Scientist: The target is the DUF3489 domain-containing protein from Rhodobacterales.

Target sequence: MIIDPKSKTKVQASKPTGQKLTRQQQLAKLLCRKSGASVAQIQKAFGWQPHTARAAISMLRKGGMAIERTDTGKGPVYGAASEG

Starting antibody Fv: VH: QVQLVQSGAEVKKPGSSVKVSCKASGGSINDDPIGWVRQAPGQGLEWVGSVFAIAELTNYARKFQGRVTITADKSSNIAYMELTSLRFEDTAVYYCARLAGLESEYDPDDYYYVFDVWGQGTTVTVSS VL: QSALTQPPSASGSPGQSVTISCTGTYNDIKRFDYVSWYQQHAGKVPKLMIFEVSKRPSGVPDRFSGSKSGNTASLTVSGLQAEDEADYYCSSRGSSPELIVFGGGTKLTVL

Co-folded model of the target and the binder:
């Protein structure tokens, strides 16, 4: 089997904030919001396809980021594990 | 049809570094993660690490953390693996391979990886 | 060190069936359907033969089949042919930081 490449997605330009954040830092920041982020919100923030957003969450978890899934009435939301 | 072509064989001394390249054609390395797998002579396959260029994410096997750096250059469509502080046991064939994922749309925990396209391998020999 | 355990060798005569096992933990094998199998002929690159425990990529003959029971996944090669002589590796998702782990490999000899 050859699994077809995923659709190409144009990467959005980084936003200036006094220091430019990497894409990983931007995603981590989005996930650290009190509200967290759905896959759709991640897609919109970066101009990504759904599979790209899900792969990125997966790789962040494997890299050691504690990411929790919370099921809501509007679907799952992903967020950084809260501190005590 | 994606193809991955790797740089040529390397002979290195202990304590030095090697940087192996992996050029993609027929697709963009930005769209799917590229993983690196090595195989020492007469031994099995061992995952080294991966890069997901669009997300600027890397993951490294615990064994290689601190010695490996995996990068991607989107403009040239080349991924790189650099391994430093080389030892005799780093002698191996190093493969790059495309990580393909199968997933449900809403759950990253359903996401899993297979290596569906492989480069031809790069032999790295560490000898004095 | 591999987290997935395979027998180092297996053998069979042409026309027979051979089963290669791959044993891991609950999270490696039983919990999820993420087991894959790779074939590697001597001096060649690995080739994906089975994914998602039992699915075959296009172009892989149906005499290659996969299954699992408990913490053990199995690759069965039926109707053995000389060309099936190769090394076979299972793989699964790993525990953090490991994205993917491989079994130690099984050398299949066709007698």
């Amino acid at each position: 089997m050859i699994i077809d490449p995923k659709s190409k997605t144009k990467v959005q330009a980084s936003k200036p904030t006094g220091q430019k954040l990497t894409r990983q830092q931007q995603l981590a920041k989005l996930l650290c919001r009190k509200s967290g982020a759905s896959v759709a919100q991640i897609q919109k923030a970066f101009g990504w396809q759904p599979h790209t957003a899900r792969a990125a969450i997966s790789m962040l978890r494997k890299g050691g980021m504690a990411i929790e899934r919370t099921d809501t009435g509007k679907g799952p939301v992903y967020g950084a594990a809260s501190e005590g | 049809q994606v193809q991955l072509v790797q740089s040529g064989a390397e002979v290195k001394k202990p304590g030095s570094s090697v940087k192996v390249s992996c050029k993609a054609s027929g697709g963009s390395i930005n769209d799917d993660p590229i993983g690196w797998v090595r195989q020492a002579p007469g031994q099995g396959l061992e995952w080294v690490g991966s890069v997901f260029a669009i997300a600027e994410l890397t993951n490294y096997a615990r064994k290689f953390q601190g010695r490996v750096t995996i990068t991607a250059d989107k403009s040239s469509n080349i991924a790189y693996m650099e391994l430093t502080s080389l030892r005799f046991e780093d002698t191996a064939v190093y493969y790059c391979a495309r990580l393909a994922g199968l997933e449900s749309e809403y759950d990253p925990d359903d996401y899993y990886y297979v290596f569906d396209v492989w480069g031809q391998g790069t032999t790295v020999t560490v000898s004095s | 060190q591999s987290a997935l355990t395979q027998p180092p060798s297996a053998s069979g005569s042409p026309g027979q069936s051979v089963t290669i096992s791959c044993t891991g933990t609950y999270n490696d094998i039983k919990r999820f359907d993420y087991v894959s199998w790779y074939q590697q002929h001597a001096g060649k690159v690995p080739k994906l033969m089975i994914f998602e425990v039992s699915k075959r990529p296009s172009g892989v003959p149906d005499r290659f089949s996969g299954s699992k029971s408990g913490n053990t996944a199995s690759l069965t090669v039926s109707g053995l042919q000389a060309e099936d002589e190769a090394d076979y590796y299972c793989s699964s998702r790993g525990s953090s930081p490991e994205l993917i782990v491989f079994g130690g490999g099984t050398k299949l000899t066709v007698l």

All structures and binding outcomes discussed here are predicted by a model rather than measured.

What does L:E98Y do in CDR-L3? I number each chain sequentially, with H: and L: for the heavy and light chains and no prefix for the target.

Colleague: The mutant ranks about level with the starting antibody, which remains the parent sequence, our best so far. Glutamate and tyrosine both only graze Lys62. The pose shifts, and H:Asp107, H:Asp109 and H:Asp110 gain contacts with Arg61, Arg54 and Ser58 respectively, to no net benefit.

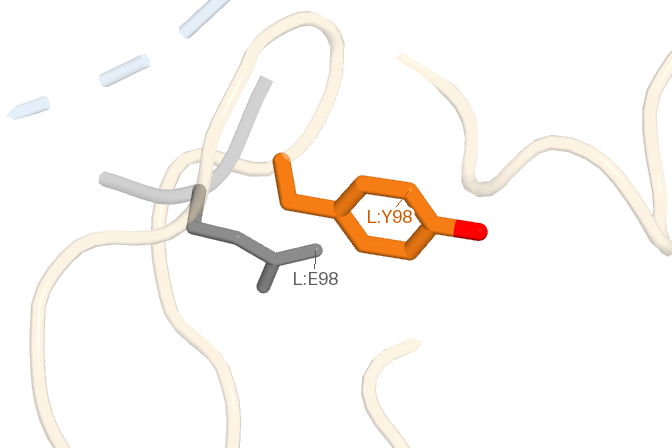
L:E98Y has no target residue near enough to draw; close-ups show the old side chain in gray, the new in orange and target residues in blue. In every panel, a dashed line is a polar contact in that particular model; the text goes by what most predictions agree on, which may be fewer bonds.

Scientist: What about reversing a charge in CDR-H3 with H:D109K?

Colleague: Predicted binding is essentially unchanged. The aspartate forms a salt bridge with Arg61, whereas lysine lies against that arginine. This suggests the charge pair is dispensable, or that packing compensates for it. The aspartate stays.

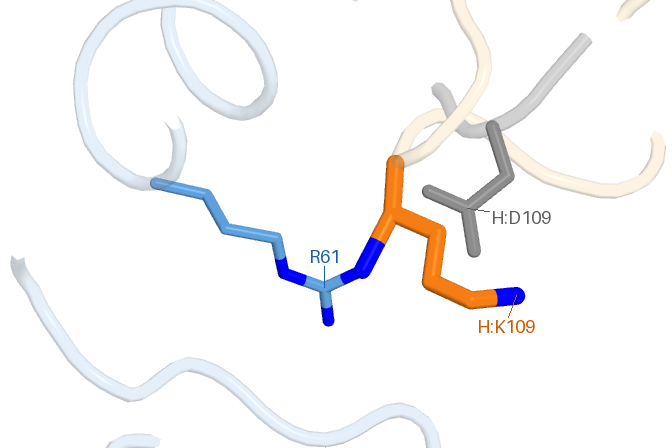
H:D109K is shown with target Arg61.

Scientist: How does H:A55G/H:Y113S fare, in CDR-H2 and CDR-H3?

Colleague: It underperforms in silico and is dropped. In the parent sequence, H:Ala55 rests on Trp48 and H:Tyr113 hydrogen-bonds to Ser58, but the mutant cannot be placed reliably. Both edits remove side-chain bulk at the interface, and either could be responsible.

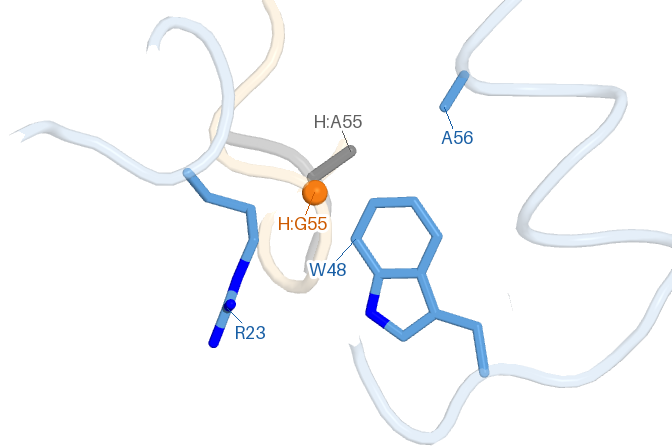
H:A55G is shown with target Arg23, Trp48 and Ala56.

Scientist: And H:D31N, in CDR-H1?

Colleague: Its rank hardly moves, so the parent sequence stands. The aspartate has no consistent target contact, and the neutral asparagine only brushes His51 and Thr52. The charge seems to matter little here.

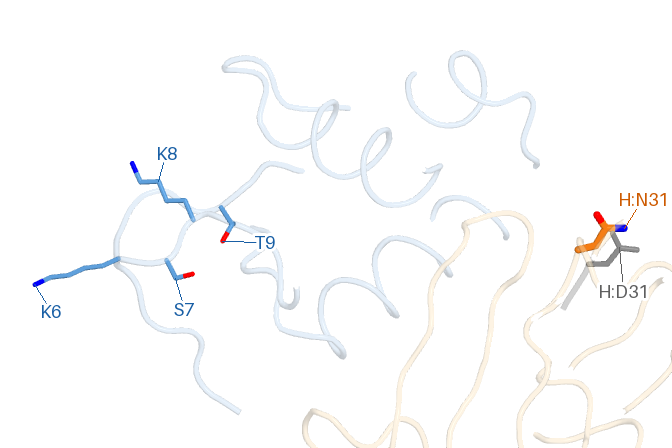
H:D31N is shown with target Lys6, Ser7, Lys8 and Thr9.

Scientist: What happens with H:L57T, in CDR-H2?

Colleague: That mutant is expected to be a weaker binder, so leucine stays. H:Leu57 sits against Gln24, Ala56, Met59 and Leu60, a largely nonpolar patch on the target's helices. With threonine, no dependable pose emerges. A shorter side chain bearing a hydroxyl probably suits that greasy surface poorly.

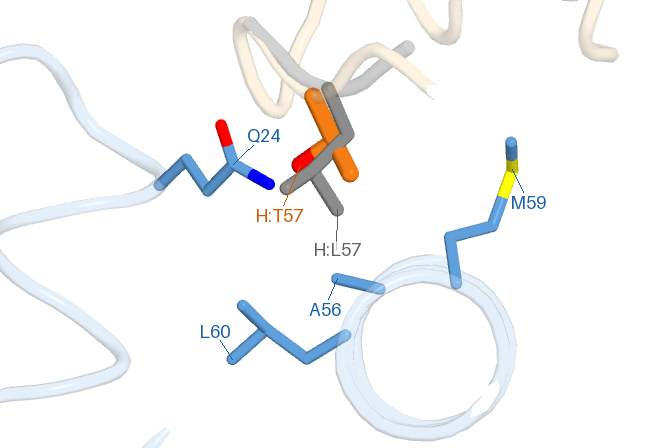
H:L57T is shown with target Gln24, Ala56, Met59 and Leu60.

Scientist: Back in CDR-H1, what does H:D31E do?

Colleague: It performs much like the parent sequence in silico and is not adopted. The longer acid still finds no lasting partner. The pose shifts and the backbone of H:Ile54 gains a hydrogen bond to Arg23, without an evident advantage.

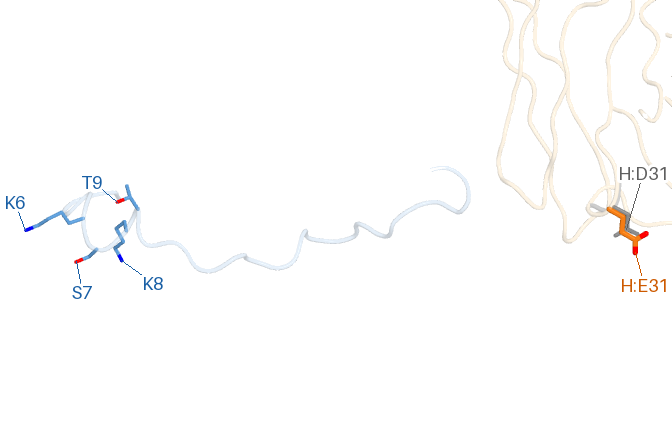
H:D31E is shown with target Lys6, Ser7, Lys8 and Thr9.

Scientist: How about H:A55P, in CDR-H2?

Colleague: It ranks lower and is set aside. Alanine lies against Trp48, while the proline mutant's placement is uncertain. Proline restricts the backbone and removes its amide hydrogen, which this loop may not tolerate so near the target.

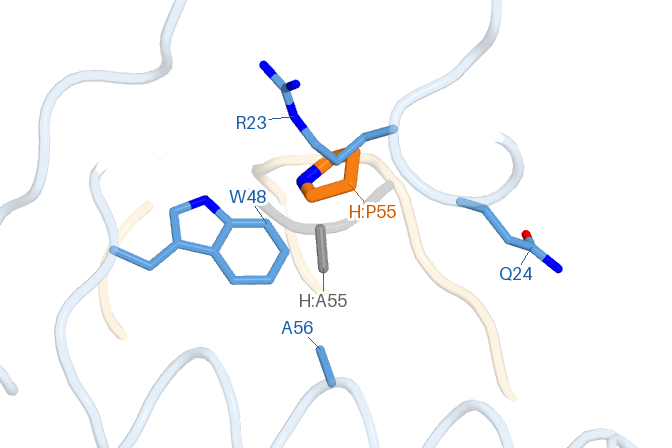
H:A55P is laid onto the earlier design's pose, with target Arg23, Gln24, Trp48 and Ala56.

Scientist: What comes of H:Y113F, in CDR-H3?

Colleague: This mutant outperforms in silico and becomes the parent sequence. Removing the hydroxyl gives up the hydrogen bond to Ser58, and the ring now packs against Ala55 and Met59. Elsewhere, H:Ala55 gains a backbone-to-backbone hydrogen bond with Gln24. I infer that this helix face favors nonpolar contact over the hydroxyl's bond.

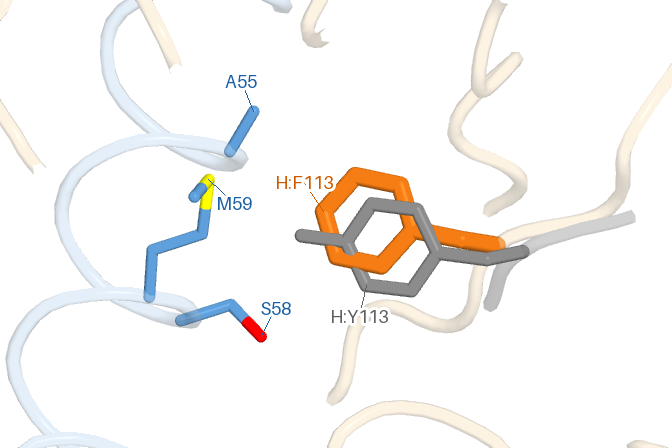
H:Y113F is shown with target Ala55, Ser58 and Met59.

Scientist: And H:F113W/L:P97L, in CDR-H3 and CDR-L3?

Colleague: The pair ranks lower, and neither edit is kept. Tryptophan contacts Ala55 and Met59 as phenylalanine does. L:Pro97 skims Lys62, and leucine extends that faint contact to Gly63 and Gly64. Hydrogen bonds form from H:Ile54 to Arg23 and H:Asp109 to Tyr78, but those from H:Ala55 to Gln24 and L:Ser96 to Lys62 disappear. The larger ring or a looser light-chain loop could be disturbing the fit.

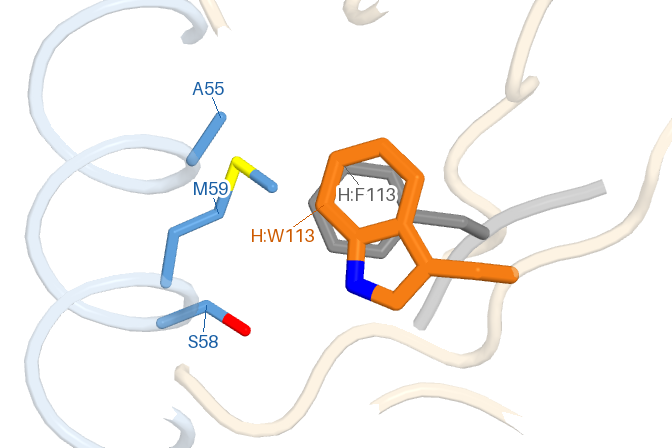
H:F113W is shown with target Ala55, Ser58 and Met59.

Scientist: What does H:L57W do in CDR-H2?

Colleague: It is expected to be a much weaker binder and is discarded. In the current parent sequence, leucine nestles against Gln24, Ala56 and Leu60. The mutant has no trustworthy pose, but a plausible reading is that the indole is too bulky for that space.

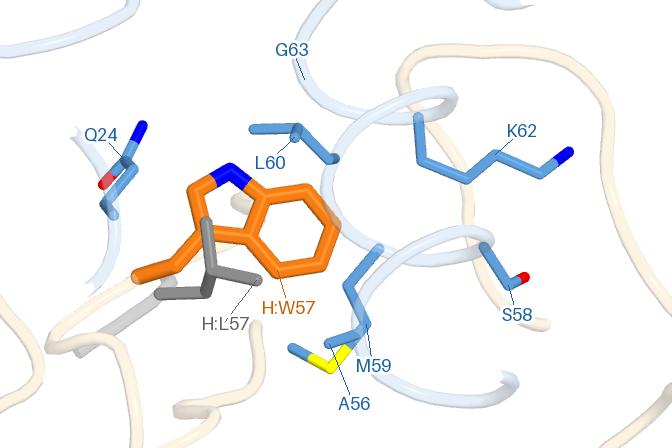
H:L57W is laid onto the earlier design's pose, with target residues including Gln24, Ala56, Met59 and Leu60.

Scientist: And H:L57V at the same position?

Colleague: It ranks about the same, so leucine remains. Valine contacts Met59 and Leu60 but does not reach Gln24 or Ala56. It has nearly threonine's shape, which points to polarity as threonine's problem, although those mutants come from different parent sequences.

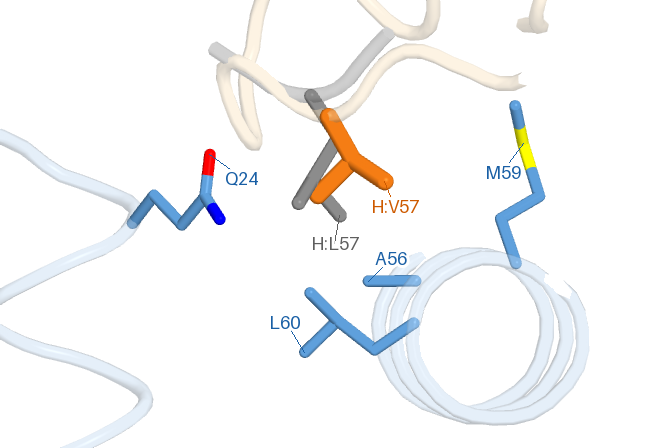
H:L57V is shown with target Gln24, Ala56, Met59 and Leu60.

Scientist: How does H:L57R compare?

Colleague: It underperforms badly in silico and is dropped. Leucine's fit against Gln24, Ala56 and Leu60 gives way to an unresolved binding mode. Arginine is long and charged, and burying it on this patch would likely be costly.

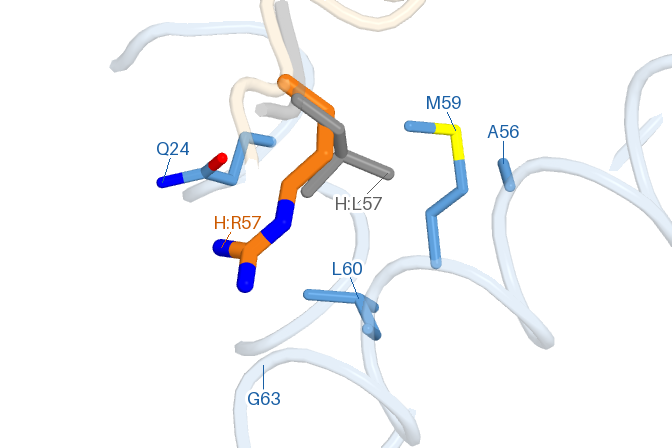
H:L57R is shown with target Gln24, Ala56, Met59, Leu60 and Gly63.

Scientist: Returning to CDR-L3, what about L:E98L?

Colleague: It ranks far lower, so glutamate stays. In this parent sequence, the backbone of L:Glu98 hydrogen-bonds to Lys62, while the mutant cannot be positioned with confidence. The contacts do not explain the drop: leucine has the same backbone groups, and uncharged tyrosine is tolerated here in the starting antibody.

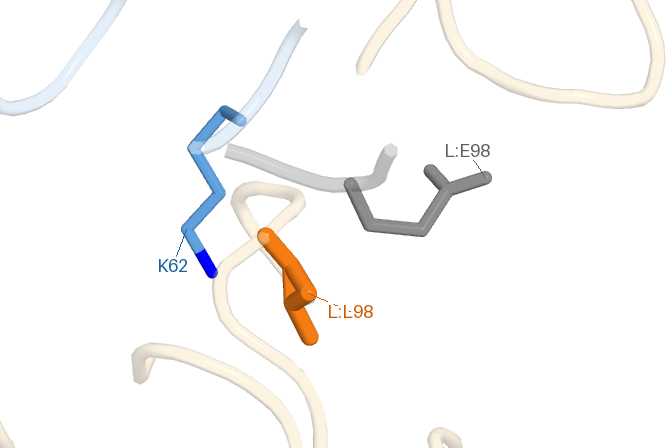
L:E98L is laid onto the earlier design's pose, with target Lys62.

Scientist: What is the effect of L:I29V, in CDR-L1?

Colleague: The mutant is expected to be a stronger binder and takes over as the parent sequence. Neither residue touches the target consistently, so the contacts offer no explanation. An indirect effect on loop packing is only a guess.

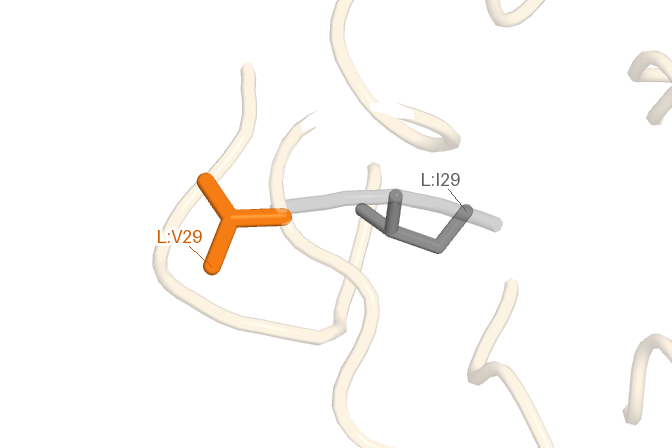
L:I29V is shown with the old binder laid onto the new pose and no target residue near enough to draw.

Scientist: And L:R93I, in CDR-L3?

Colleague: It ranks higher and is carried forward. The arginine puts a positive charge near Lys62, whereas isoleucine is neutral and makes only glancing contact there. Relief of that repulsion is the likely reason, though the backbone of H:Asp109 also gains a hydrogen bond to Arg54.

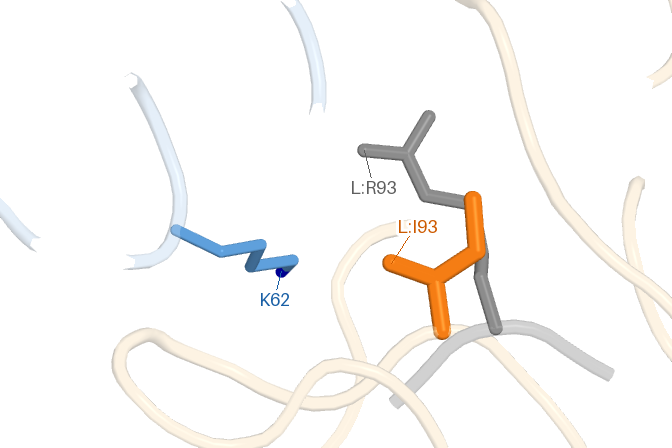
L:R93I is shown with target Lys62.

Scientist: How does H:Y111D fare, in CDR-H3?

Colleague: In silico it underperforms by a wide margin, and tyrosine stays. The ring spreads over Arg54, Ala55 and Ser58. Aspartate keeps the backbone hydrogen bond to Ser58 but packs only against Arg54. H:Asp109 also loses its bond to Arg54, and H:Phe113 its contact with Met59. Covering the helix apparently matters more than offering the arginine an opposite charge.

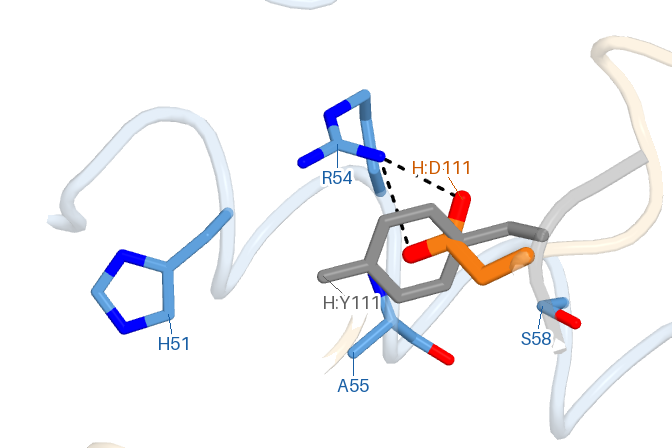
H:Y111D is shown with target His51, Arg54, Ala55 and Ser58.

Scientist: What about H:F52L/H:L57I, both in CDR-H2?

Colleague: Together they outperform in silico, giving a new parent sequence. Each position keeps its partners: Thr52, Ala55, Ala56 and Met59 for H:Leu52, and Gln24, Ala56, Met59 and Leu60 for H:Ile57. In CDR-H1, the backbone of H:Asp31 now hydrogen-bonds to Thr52, H:Asp32 bonds to His51 and H:Pro33 reaches Ala55, while H:Phe113 in CDR-H3 leaves Met59. The reshaped side chains may let CDR-H1 settle closer, but neither edit can be credited alone.

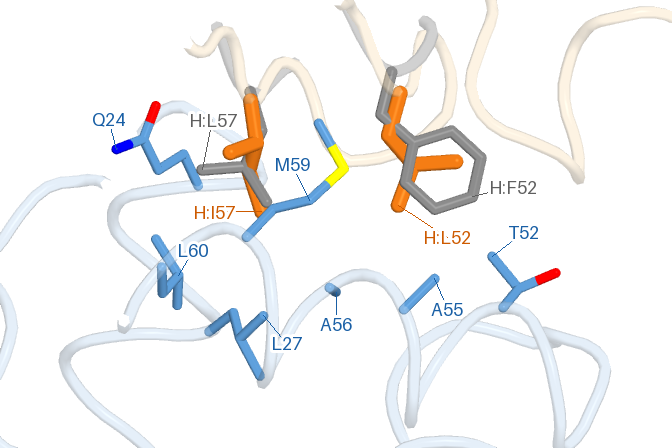
H:F52L/H:L57I is shown with target Gln24, Leu27, Thr52, Ala55, Ala56, Met59 and Leu60.

Scientist: What happens with H:D32A/H:I57F, in CDR-H1 and CDR-H2?

Colleague: This mutant is expected to be a far weaker binder and is not kept. Alanine loses the hydrogen bond to His51. Phenylalanine retains isoleucine's partners and adds Leu27, and H:Asp31 gains contacts with His51 and Thr52, yet these additions do not compensate. The lost bond could be responsible, as could crowding by the ring, which would fit the tryptophan result at that position.

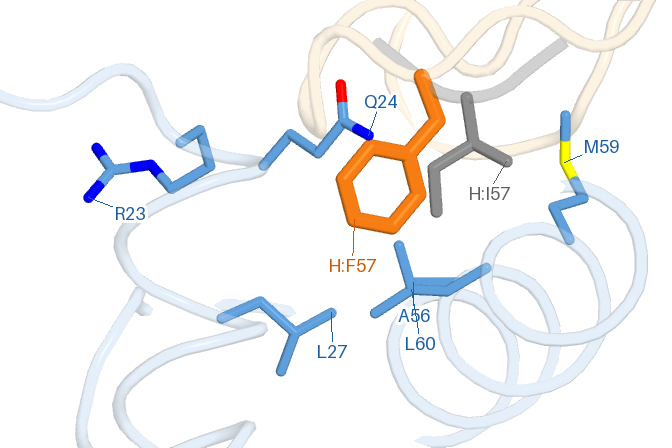
H:I57F is shown with target Arg23, Gln24, Leu27, Ala56, Met59 and Leu60.

Scientist: Which design is best overall?

Colleague: The one carrying H:F52L/H:L57I/H:Y113F/L:I29V/L:R93I. It ranks far higher than the starting antibody, and its interface is predicted with confidence.

Final sequence: VH: QVQLVQSGAEVKKPGSSVKVSCKASGGSINDDPIGWVRQAPGQGLEWVGSVLAIAEITNYARKFQGRVTITADKSSNIAYMELTSLRFEDTAVYYCARLAGLESEYDPDDYYFVFDVWGQGTTVTVSS VL: QSALTQPPSASGSPGQSVTISCTGTYNDVKRFDYVSWYQQHAGKVPKLMIFEVSKRPSGVPDRFSGSKSGNTASLTVSGLQAEDEADYYCSSIGSSPELIVFGGGTKLTVL

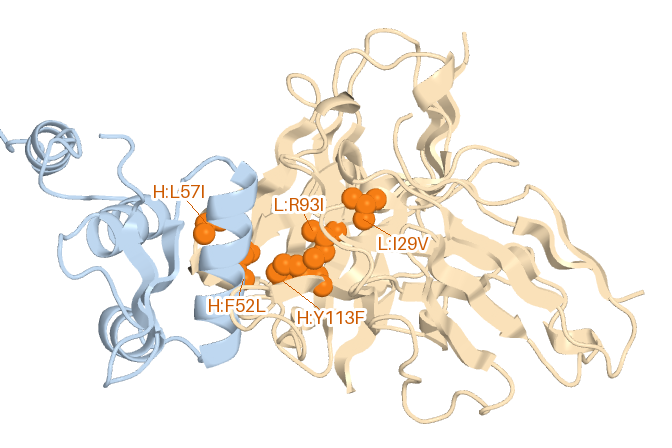
The final complex shows the target in pale blue and the binder in pale orange, with side chains that differ from the start as orange spheres.

Scientist: So what does this target want from a binder?

Colleague: The predictions favor nonpolar coverage of the helix face from Thr52 to Leu60. H:Pro33, H:Leu52 and H:Ile57 supply compact side chains, while H:Tyr111 and H:Phe113 lay rings over Ala55 and Ser58. Heavy-chain position 57 does best with a branched aliphatic residue, and position 113 prefers phenylalanine to tyrosine. Alongside, H:Ile54 and the small H:Ala55 cover Trp48.

Polar contacts surround this core. H:Asp32 bonds to His51, and H:Glu56 and H:Asn59 to the backbones of Arg23 and Met59. H:Pro108 and H:Asp109 meet Arg69, with the aspartate also pairing with Arg61, though its charge looks negotiable in the starting antibody. CDR-L3 holds Lys62 through backbone hydrogen bonds and packing by L:Leu99, and a neutral side chain is favored over arginine at light-chain position 93.

The predictions argue against polar, charged or very bulky replacements for H:Ile57, proline in place of H:Ala55, aspartate in place of H:Tyr111 and leucine in place of L:Glu98.